Designing a nanobody against an archaeal XRE family regulator

The target is an XRE family transcriptional regulator from Archaea.

Target sequence: MKDQLREKIAGEITLSQDAGKTIRKWREEFHVSQQDLAEYMGVSPSMISDYESGRRKSPGIAIVRRIVDSLIELDEMSGGTVLKKFGLDKKHDCVTHIAEFSSSISIDDFLKAIDAEPLNDIFDSERHIHGYTIIDSLKAITSLSSFDYLQIYGWSSERALIFSGVKYGRSPMIAIRAHPLKPSMVAYLSPEQVDPLAIRLATLENIPLVKITLPVSILVDRLSKFE

Starting nanobody, numbered sequentially along the chain: ELQLVESGGGLVQAGGSLTVSCAASGFTLRSNLTGWSRQAPGKERELVAGIYRNILLGYADTVKGRFTISRDNAKNTLYLQMNSLKPEDTAMYYCARLGLDGGDDEPKDYWGQGTQVTVSG

In silico complex, binder last:
């Protein structure tokens, strides 16, 4: 995933006459303490302080990358406020398809249409689906902060979230559990081996979790009849 | 190198309270997905509570309102405060560092030895 802010920060640090001051500037802009940054990176707080003050020589490329990635990741986990402030308003390429149904359908009708294989026991026949969203799970984990919920949910949170590019599914389910708005159900598109923790977390949230093995084009075609 | 050592288990009367703790070494609790699981005799291991950095991942419905997960970053220690204990809470309680999937790597979990909690009455 490419990020214009990531490139901007790394370029400023590496081209600066005083890399330490530039690191401090960006850390403070992200509202991250030296201690929190060090803890996220797995290093001592004194290491961060030494780079910022200039007591330690200019950081190497690997350290610069870790600092920049850590600041951005911490911001995304706390709502993406700095990302939004710097005009990284972007079309979220993680949403590959979104559709609204002309009327709500039962979860049973939805599951039948997509040949779903249940992964947990959470199926309430009174659930309804007003639409669906297909999400690239790798892009979604790093770019979908709280402020992008309207793009995921369209007109209603009573919808299916379908994650593509899922291998084990632990990280997508952690993201769902960390956010306050919950979908009617979750599906993994062609996962390799669904992680038991993902299943347990979905169950704790009372969210039906299924897997789908259809090609995306067939999935979209079948669901188009409800649109 | 990576170690999780649970302590604080024991025998307690129904309605009582108990705090179990987990001392972690070899990694930083704050930076990782960590939590408590329990396993009663003859039952499958059940996730009780989890925490990921500053995000509480919630509690099992069976313990919600009675149990509280917390973390002391200075001591690198994870806690589970258990109140209003019931006989059904009798289990071996395990501290865990749970891996995250990132690309091709399967998540890798690390478990402690566990601490026994027995609720009588």
């Amino acid at each position: 995933m490419k990020d214009q802010l990531r490139e901007k920060i790394a370029g400023e640090i590496t081209l600066s006459q005083d890399a330490g001051k530039t690191i401090r500037k960006w850390r403070e802009e992200f509202h991250v303490s030296q201690q929190d940054l060090a803890e996220y990176m797995g290093v001592s707080p004194s290491m961060i302080s030494d780079y910022e003050s200039g007591r330690r020589k200019s950081p190497g490329i690997a350290i610069v990358r870790r600092i920049v990635d850590s600041l951005i990741e911490l911001d995304e986990m706390s709502g993406g406020t700095v990302l939004k402030k710097f005009g990284l308003d972007k079309k979220h390429d993680c949403v590959t398809h979104i559709a609204e149904f002309s009327s709500s359908i039962s979860i049973d009708d939805f599951l039948k249409a997509i040949d779903a294989e249940p992964l947990n026991d959470i199926f309430d026949s009174e659930r309804h689906i007003h639409g669906y969203t297909i999400i690239d799970s790798l892009k979604a984990i790093t770019s979908l902060s709280s402020f992008d919920y309207l793009q995921i949910y369209g007109w209603s949170s009573e919808r299916a979230l379908i994650f593509s590019g899922v291998k084990y599914g632990r990280s997508p389910m952690i993201a769902i559990r960390a956010h306050p708005l919950k979908p009617s159900m979750v599906a993994y598109l062609s996962p390799e081996q669904v992680d038991p923790l993902a299943i347990r977390l979905a169950t704790l949230e009372n969210i039906p979790l299924v897997k789908i093995t259809l090609p995306v084009s067939i999935l979209v075609d079948r669901l188009s009849k409800f649109e | 190198e990576l170690q999780l050592v649970e302590s604080g288990g024991g025998l307690v009367q129904a309605g009582g309270s108990l705090t179990v703790s987990c001392a972690a070494s070899g990694f930083t609790l704050r930076s990782n997905l960590t939590g408590w699981s329990r396993q009663a005799p003859g039952k499958e291991r059940e996730l009780v509570a989890g925490i990921y950095r500053n995000i509480l991942l919630g509690y099992a419905d069976t313990v919600k309102g009675r149990f509280t997960i917390s973390r002391d970053n200075a001591k690198n220690t994870l806690y589970l405060q258990m109140n209003s204990l019931k006989p059904e809470d009798t289990a071996m309680y395990y501290c865990a560092r749970l891996g995250l999937d990132g690309g091709d790597d399967e998540p890798k979990d690390y478990w402690g030895q566990g601490t026994q909690v027995t609720v009588s009455g």

All structures and changes in binding described here are computed predictions, and none has been checked by measurement.

1. What happens when the nanobody takes Ser31 to Asn in CDR1, plus Asn54 to Asp and Leu56 to Asp in CDR2? The starting design cannot be placed reliably on the target, so its contacts are unknown. Result: predicted binding is improved, and this candidate becomes the parent. Asp56 makes a salt bridge and a backbone hydrogen bond with target Arg177, while Asn31 and Asp54 find no lasting partner. Charge pairing may explain the gain, though the substitutions are not tested separately.

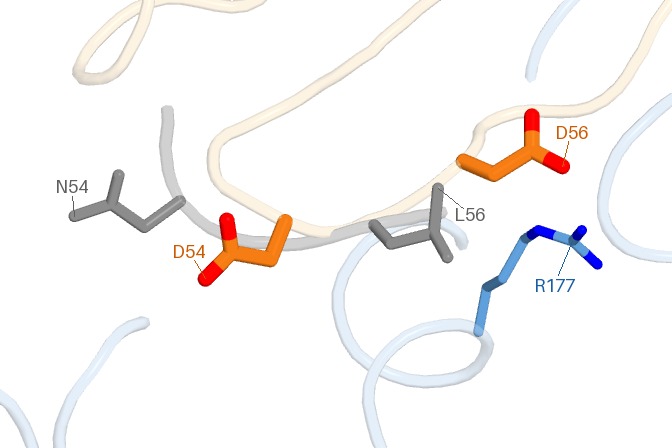
Leu56 to Asp and Asn54 to Asp beside target Arg177, with old side chains gray, new ones orange and target residues blue. The close-ups each come from a single predicted structure, whose polar contacts are dashed; the text goes by what most predictions agree on, which may be fewer bonds.

2. What do Asp105 to Lys and Glu106 to Asp do in CDR3? Asp105 grazes target Tyr168, and Glu106 rests against it. Result: computed binding goes up sharply, and both substitutions are carried forward. Neither new residue holds a contact, and binder Asp101 loses some of its own. However, binder Leu33 and Leu47 now meet target Leu197, and binder Ile55 meets target Arg177. The benefit may be indirect, with the nanobody settling into better hydrophobic packing.

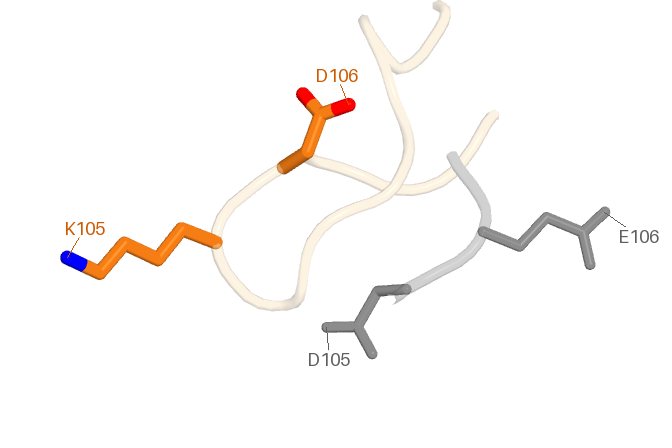
Glu106 to Asp and Asp105 to Lys, with the old binder laid onto the new pose.

3. How does CDR2 respond to Asp56 to Lys and Tyr59 to Gln? Asp56 has a backbone hydrogen bond to target Arg177, and Tyr59 brushes target Arg200. Result: predicted binding is greatly reduced, so the parent stays. Lys56 keeps the backbone bond and Gln59 skims target Leu204, but binder Leu33 leaves target Leu197. A positive charge near Arg177 is a plausible cost.

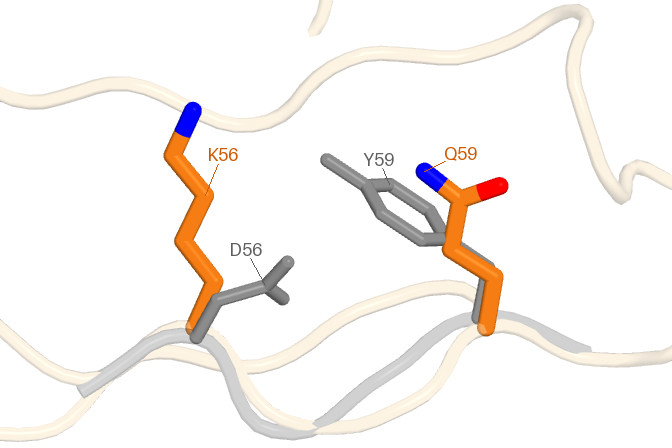
Asp56 to Lys and Tyr59 to Gln, with the old binder laid onto the new pose.

4. What follows from Gly99 to Val and Leu100 to Trp in CDR3? The Gly99 backbone bonds to target Arg170, while Leu100 lightly touches target Tyr168, Arg170, Ser171 and Ile174. Result: computed binding goes down. Val99 keeps the bond and reaches target Tyr168, and Trp100 lies against target Ile141, Ser171 and Ile174. Yet binder Tyr52 loses Ile174, and binder Gly102 loses its bond to target Lys167. The added bulk seems to displace existing contacts.

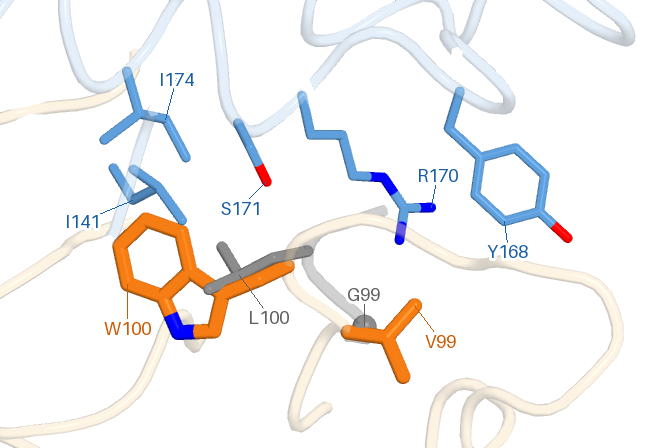
Leu100 to Trp and Gly99 to Val among target Ile141, Tyr168, Arg170, Ser171 and Ile174.

5. What about Asp56 to Leu in CDR2 with Pro107 to Asp in CDR3? Asp56 bonds through its backbone to target Arg177, and Pro107 has no stable contact. Result: this candidate has reduced predicted binding. Leu56 retains the backbone bond, and Asp107 gains a salt bridge with target Lys167 as other CDR3 hydrogen bonds shift. Losing the negative charge near Arg177 may outweigh the new pairing.

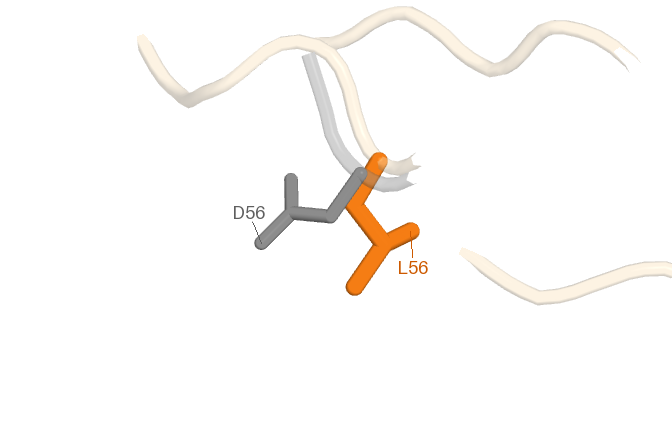
The Asp56 to Leu substitution in close-up.

6. How do Gly58 to Glu in CDR2 and Asp101 to Ile in CDR3 fare? Gly58 lies just within reach of target Arg177, Arg200 and Leu204. Asp101 hydrogen bonds to target Ser171 and the backbone of Gly169 and Arg170. Result: computed binding drops steeply, and no reliable pose emerges. Isoleucine's side chain cannot accept those hydrogen bonds, and glutamate may crowd the space around position 58. Either could be responsible.

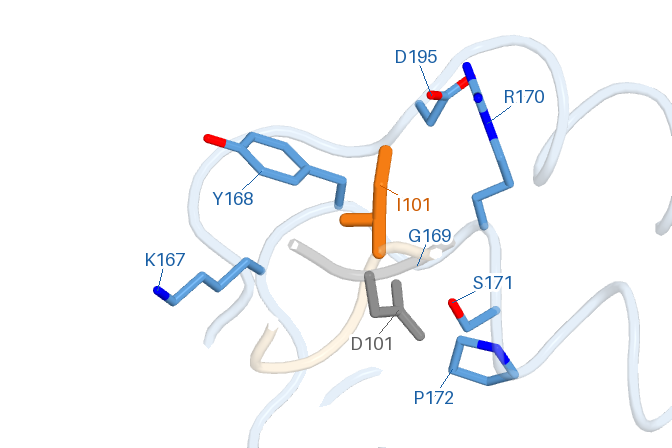
Asp101 to Ile beside target Lys167 through Pro172 and Asp195.

7. What if CDR3 takes Leu98 to Asn and Asp101 to Leu? Leu98 grazes target Arg170, while Asp101 bonds to the target stretch from Gly169 to Ser171. Result: predicted binding is much reduced, and the candidate cannot be placed with confidence. Leucine is close to aspartate in size, which hints that the lost polar group matters, although Asn98 may contribute.

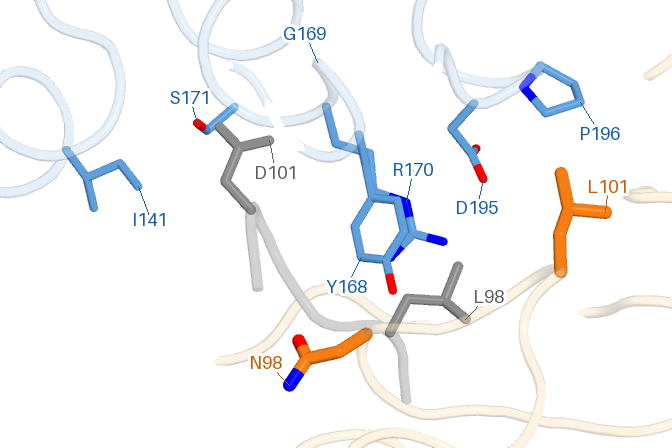
Asp101 to Leu and Leu98 to Asn laid onto the earlier pose, near target residues including Tyr168 through Ser171.

8. What comes of Tyr52 to Phe and Tyr59 to Ile in CDR2, with Leu98 to Met in CDR3? Tyr52 sits against target Ile174, while Tyr59 and Leu98 brush target Arg200 and Arg170, respectively. Result: computed binding goes down. The new residues make the same contacts as the old, so the contacts do not explain the loss.

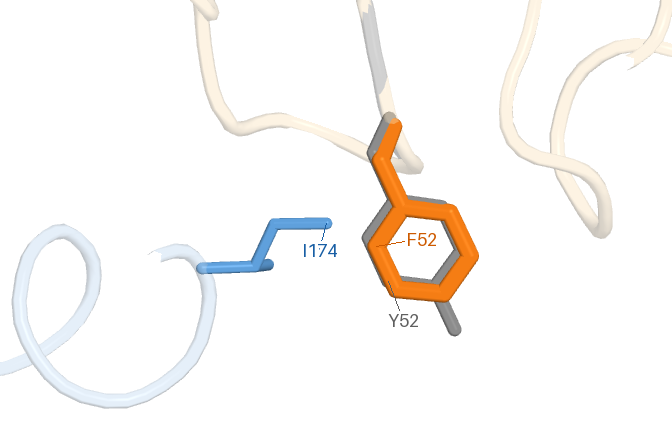
Tyr52 to Phe beside target Ile174, with the old binder laid onto the new pose.

9. What is the effect of Leu33 to Ile in CDR1 and Asp56 to Pro in CDR2? Leu33 nestles against target Ile174 and Leu197, and Asp56 has its backbone bond to target Arg177. Result: predicted binding is reduced. Ile33 touches target Arg170 and Ile174 but misses Leu197. Pro56 keeps the bond, while binder Gly102 loses its bond to target Lys167. Isoleucine branches closer to the backbone and may fit less well, or the missing charge at 56 may be the cause.

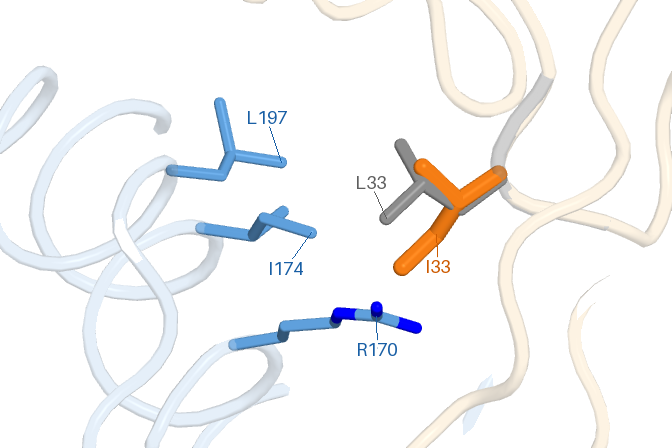
Leu33 to Ile near target Arg170, Ile174 and Leu197, with the old binder laid onto the new pose.

10. How does CDR2 take Tyr52 to Gly, Asp56 to Ser and Leu57 to Ile? Tyr52 contacts target Ile174, Asp56 bonds to target Arg177, and Leu57 lies across target Ile174, Leu197 and Leu201. Result: computed binding falls far below the parent's, with no dependable pose. Removing a ring and reshaping the leucine probably uncovers this hydrophobic patch, though no single substitution can be blamed.

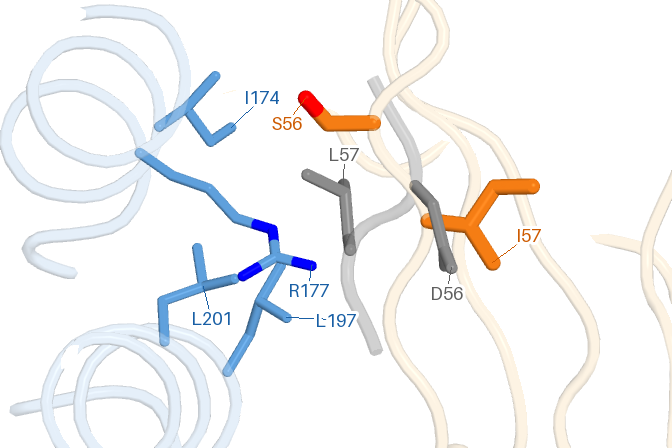
Leu57 to Ile and Asp56 to Ser laid onto the earlier pose, with target Ile174, Arg177, Leu197 and Leu201.

11. What happens with Gly58 to His in CDR2 and Asp101 to Thr in CDR3? Gly58 skims target Arg177, Arg200 and Leu204, and Asp101 bonds to target Gly169, Arg170 and Ser171. Result: predicted binding is strongly reduced, and the pose is uncertain. Threonine is polar, but its neutral hydroxyl may be a poor replacement for a carboxylate. The histidine ring could also be too large for position 58.

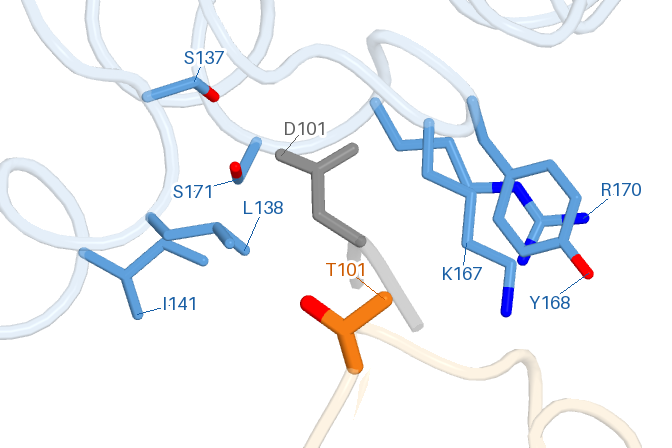
Asp101 to Thr laid onto the earlier pose, near target residues including Lys167, Tyr168, Arg170 and Ser171.

12. What do Tyr59 to Gln in CDR2 and Pro107 to Asp in CDR3 do together? Tyr59 brushes target Arg200, and Pro107 has no lasting partner. Result: computed binding goes up, making this candidate the parent. Gln59 still brushes Arg200, and Asp107 lightly touches target Lys167 and Tyr168. Binder Asp101 gains a bond to the Tyr168 backbone and packs against target Tyr168 and Gly169, while losing its bond to the target Ser171 side chain. Binder Gly102 releases Lys167. A closer fit of Asp101 may account for the gain. Both substitutions appeared earlier alongside changes at 56, which suggests that losing Asp56 hurt candidates 3 and 5.

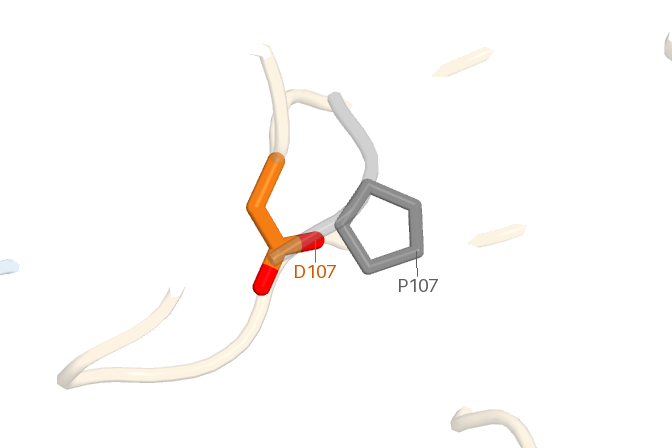
The Pro107 to Asp substitution in close-up.

13. How do Asp101 to Pro and Asp107 to Ser affect CDR3? Asp101 now bonds along the target backbone from Lys167 to Ser171, and Asp107 grazes target Lys167 and Tyr168. Result: predicted binding is reduced. Pro101 rests on Lys167 and Tyr168 and keeps a backbone bond to Ser171. Ser107 makes no stable contact, and binder Leu57 loses target Ile174. Proline's packing probably cannot replace the carboxylate's hydrogen bonds, though the charge lost at 107 may also count.

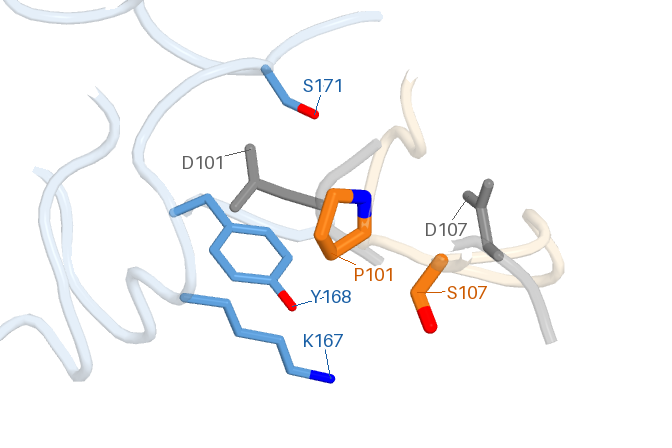
Asp101 to Pro and Asp107 to Ser near target Lys167, Tyr168 and Ser171, with the old binder laid onto the new pose.

14. What about Leu33 to Trp in CDR1 and Gly103 to Leu in CDR3? Leu33 sits against target Arg170, Ile174 and Leu197, while Gly103 just reaches target Leu138. Result: computed binding goes down sharply. Trp33 keeps the same partners and Leu103 meets target Ile141, but binder Leu57 loses Leu197. The large ring may push Leu57 aside, or CDR3 may need glycine's flexibility.

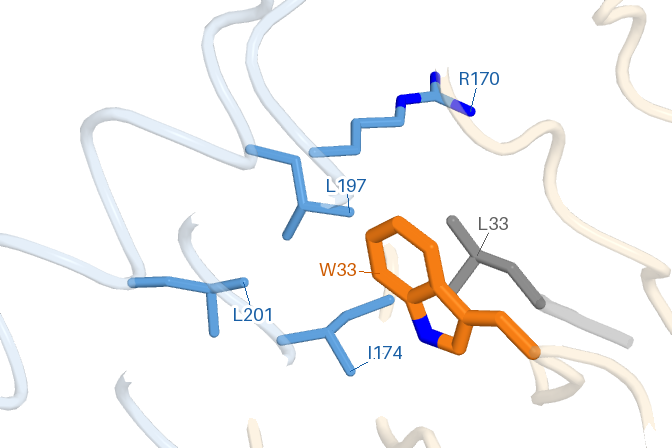
Leu33 to Trp among target Arg170, Ile174, Leu197 and Leu201.

Candidate 12 is the best design overall, carrying Asn31, Asp54, Asp56, Gln59, Lys105, Asp106 and Asp107. Its predicted binding is greatly improved over the start, and its interface is modelled with moderate confidence.

Final sequence: ELQLVESGGGLVQAGGSLTVSCAASGFTLRNNLTGWSRQAPGKERELVAGIYRDIDLGQADTVKGRFTISRDNAKNTLYLQMNSLKPEDTAMYYCARLGLDGGDKDDKDYWGQGTQVTVSG

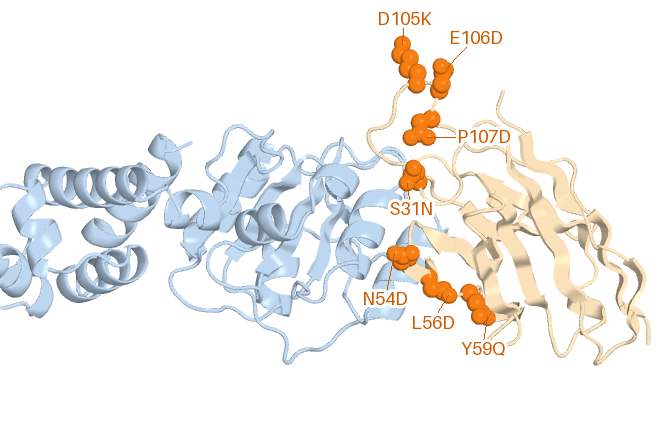
The final complex, with the target pale blue, the binder pale orange and side chains that differ from the start as orange spheres.

For this target, the predictions favor a hydrophobic center flanked by acidic residues. Binder Leu33, Tyr52, Leu57 and framework Leu47 cover the helical patch of target Ile174, Leu197 and Leu201, while binder Ile55 rests on target Arg177 and Ala178. Aspartate is favored at binder position 101, where it bonds along the target backbone from Lys167 to Ser171. It is also favored at 56, near Arg177, although only its backbone bond appears in the final model. Target Arg170 is held by the binder's Gly99 backbone and a salt bridge from Asp109.

Because substitutions came in groups, the cautions are tentative. The predictions favor keeping Asp56 and Asp101, preserving the shapes of Leu33, Tyr52 and Leu57, and avoiding extra bulk at binder positions 33, 58, 99, 100 and 103, even where a larger side chain would touch more of the target.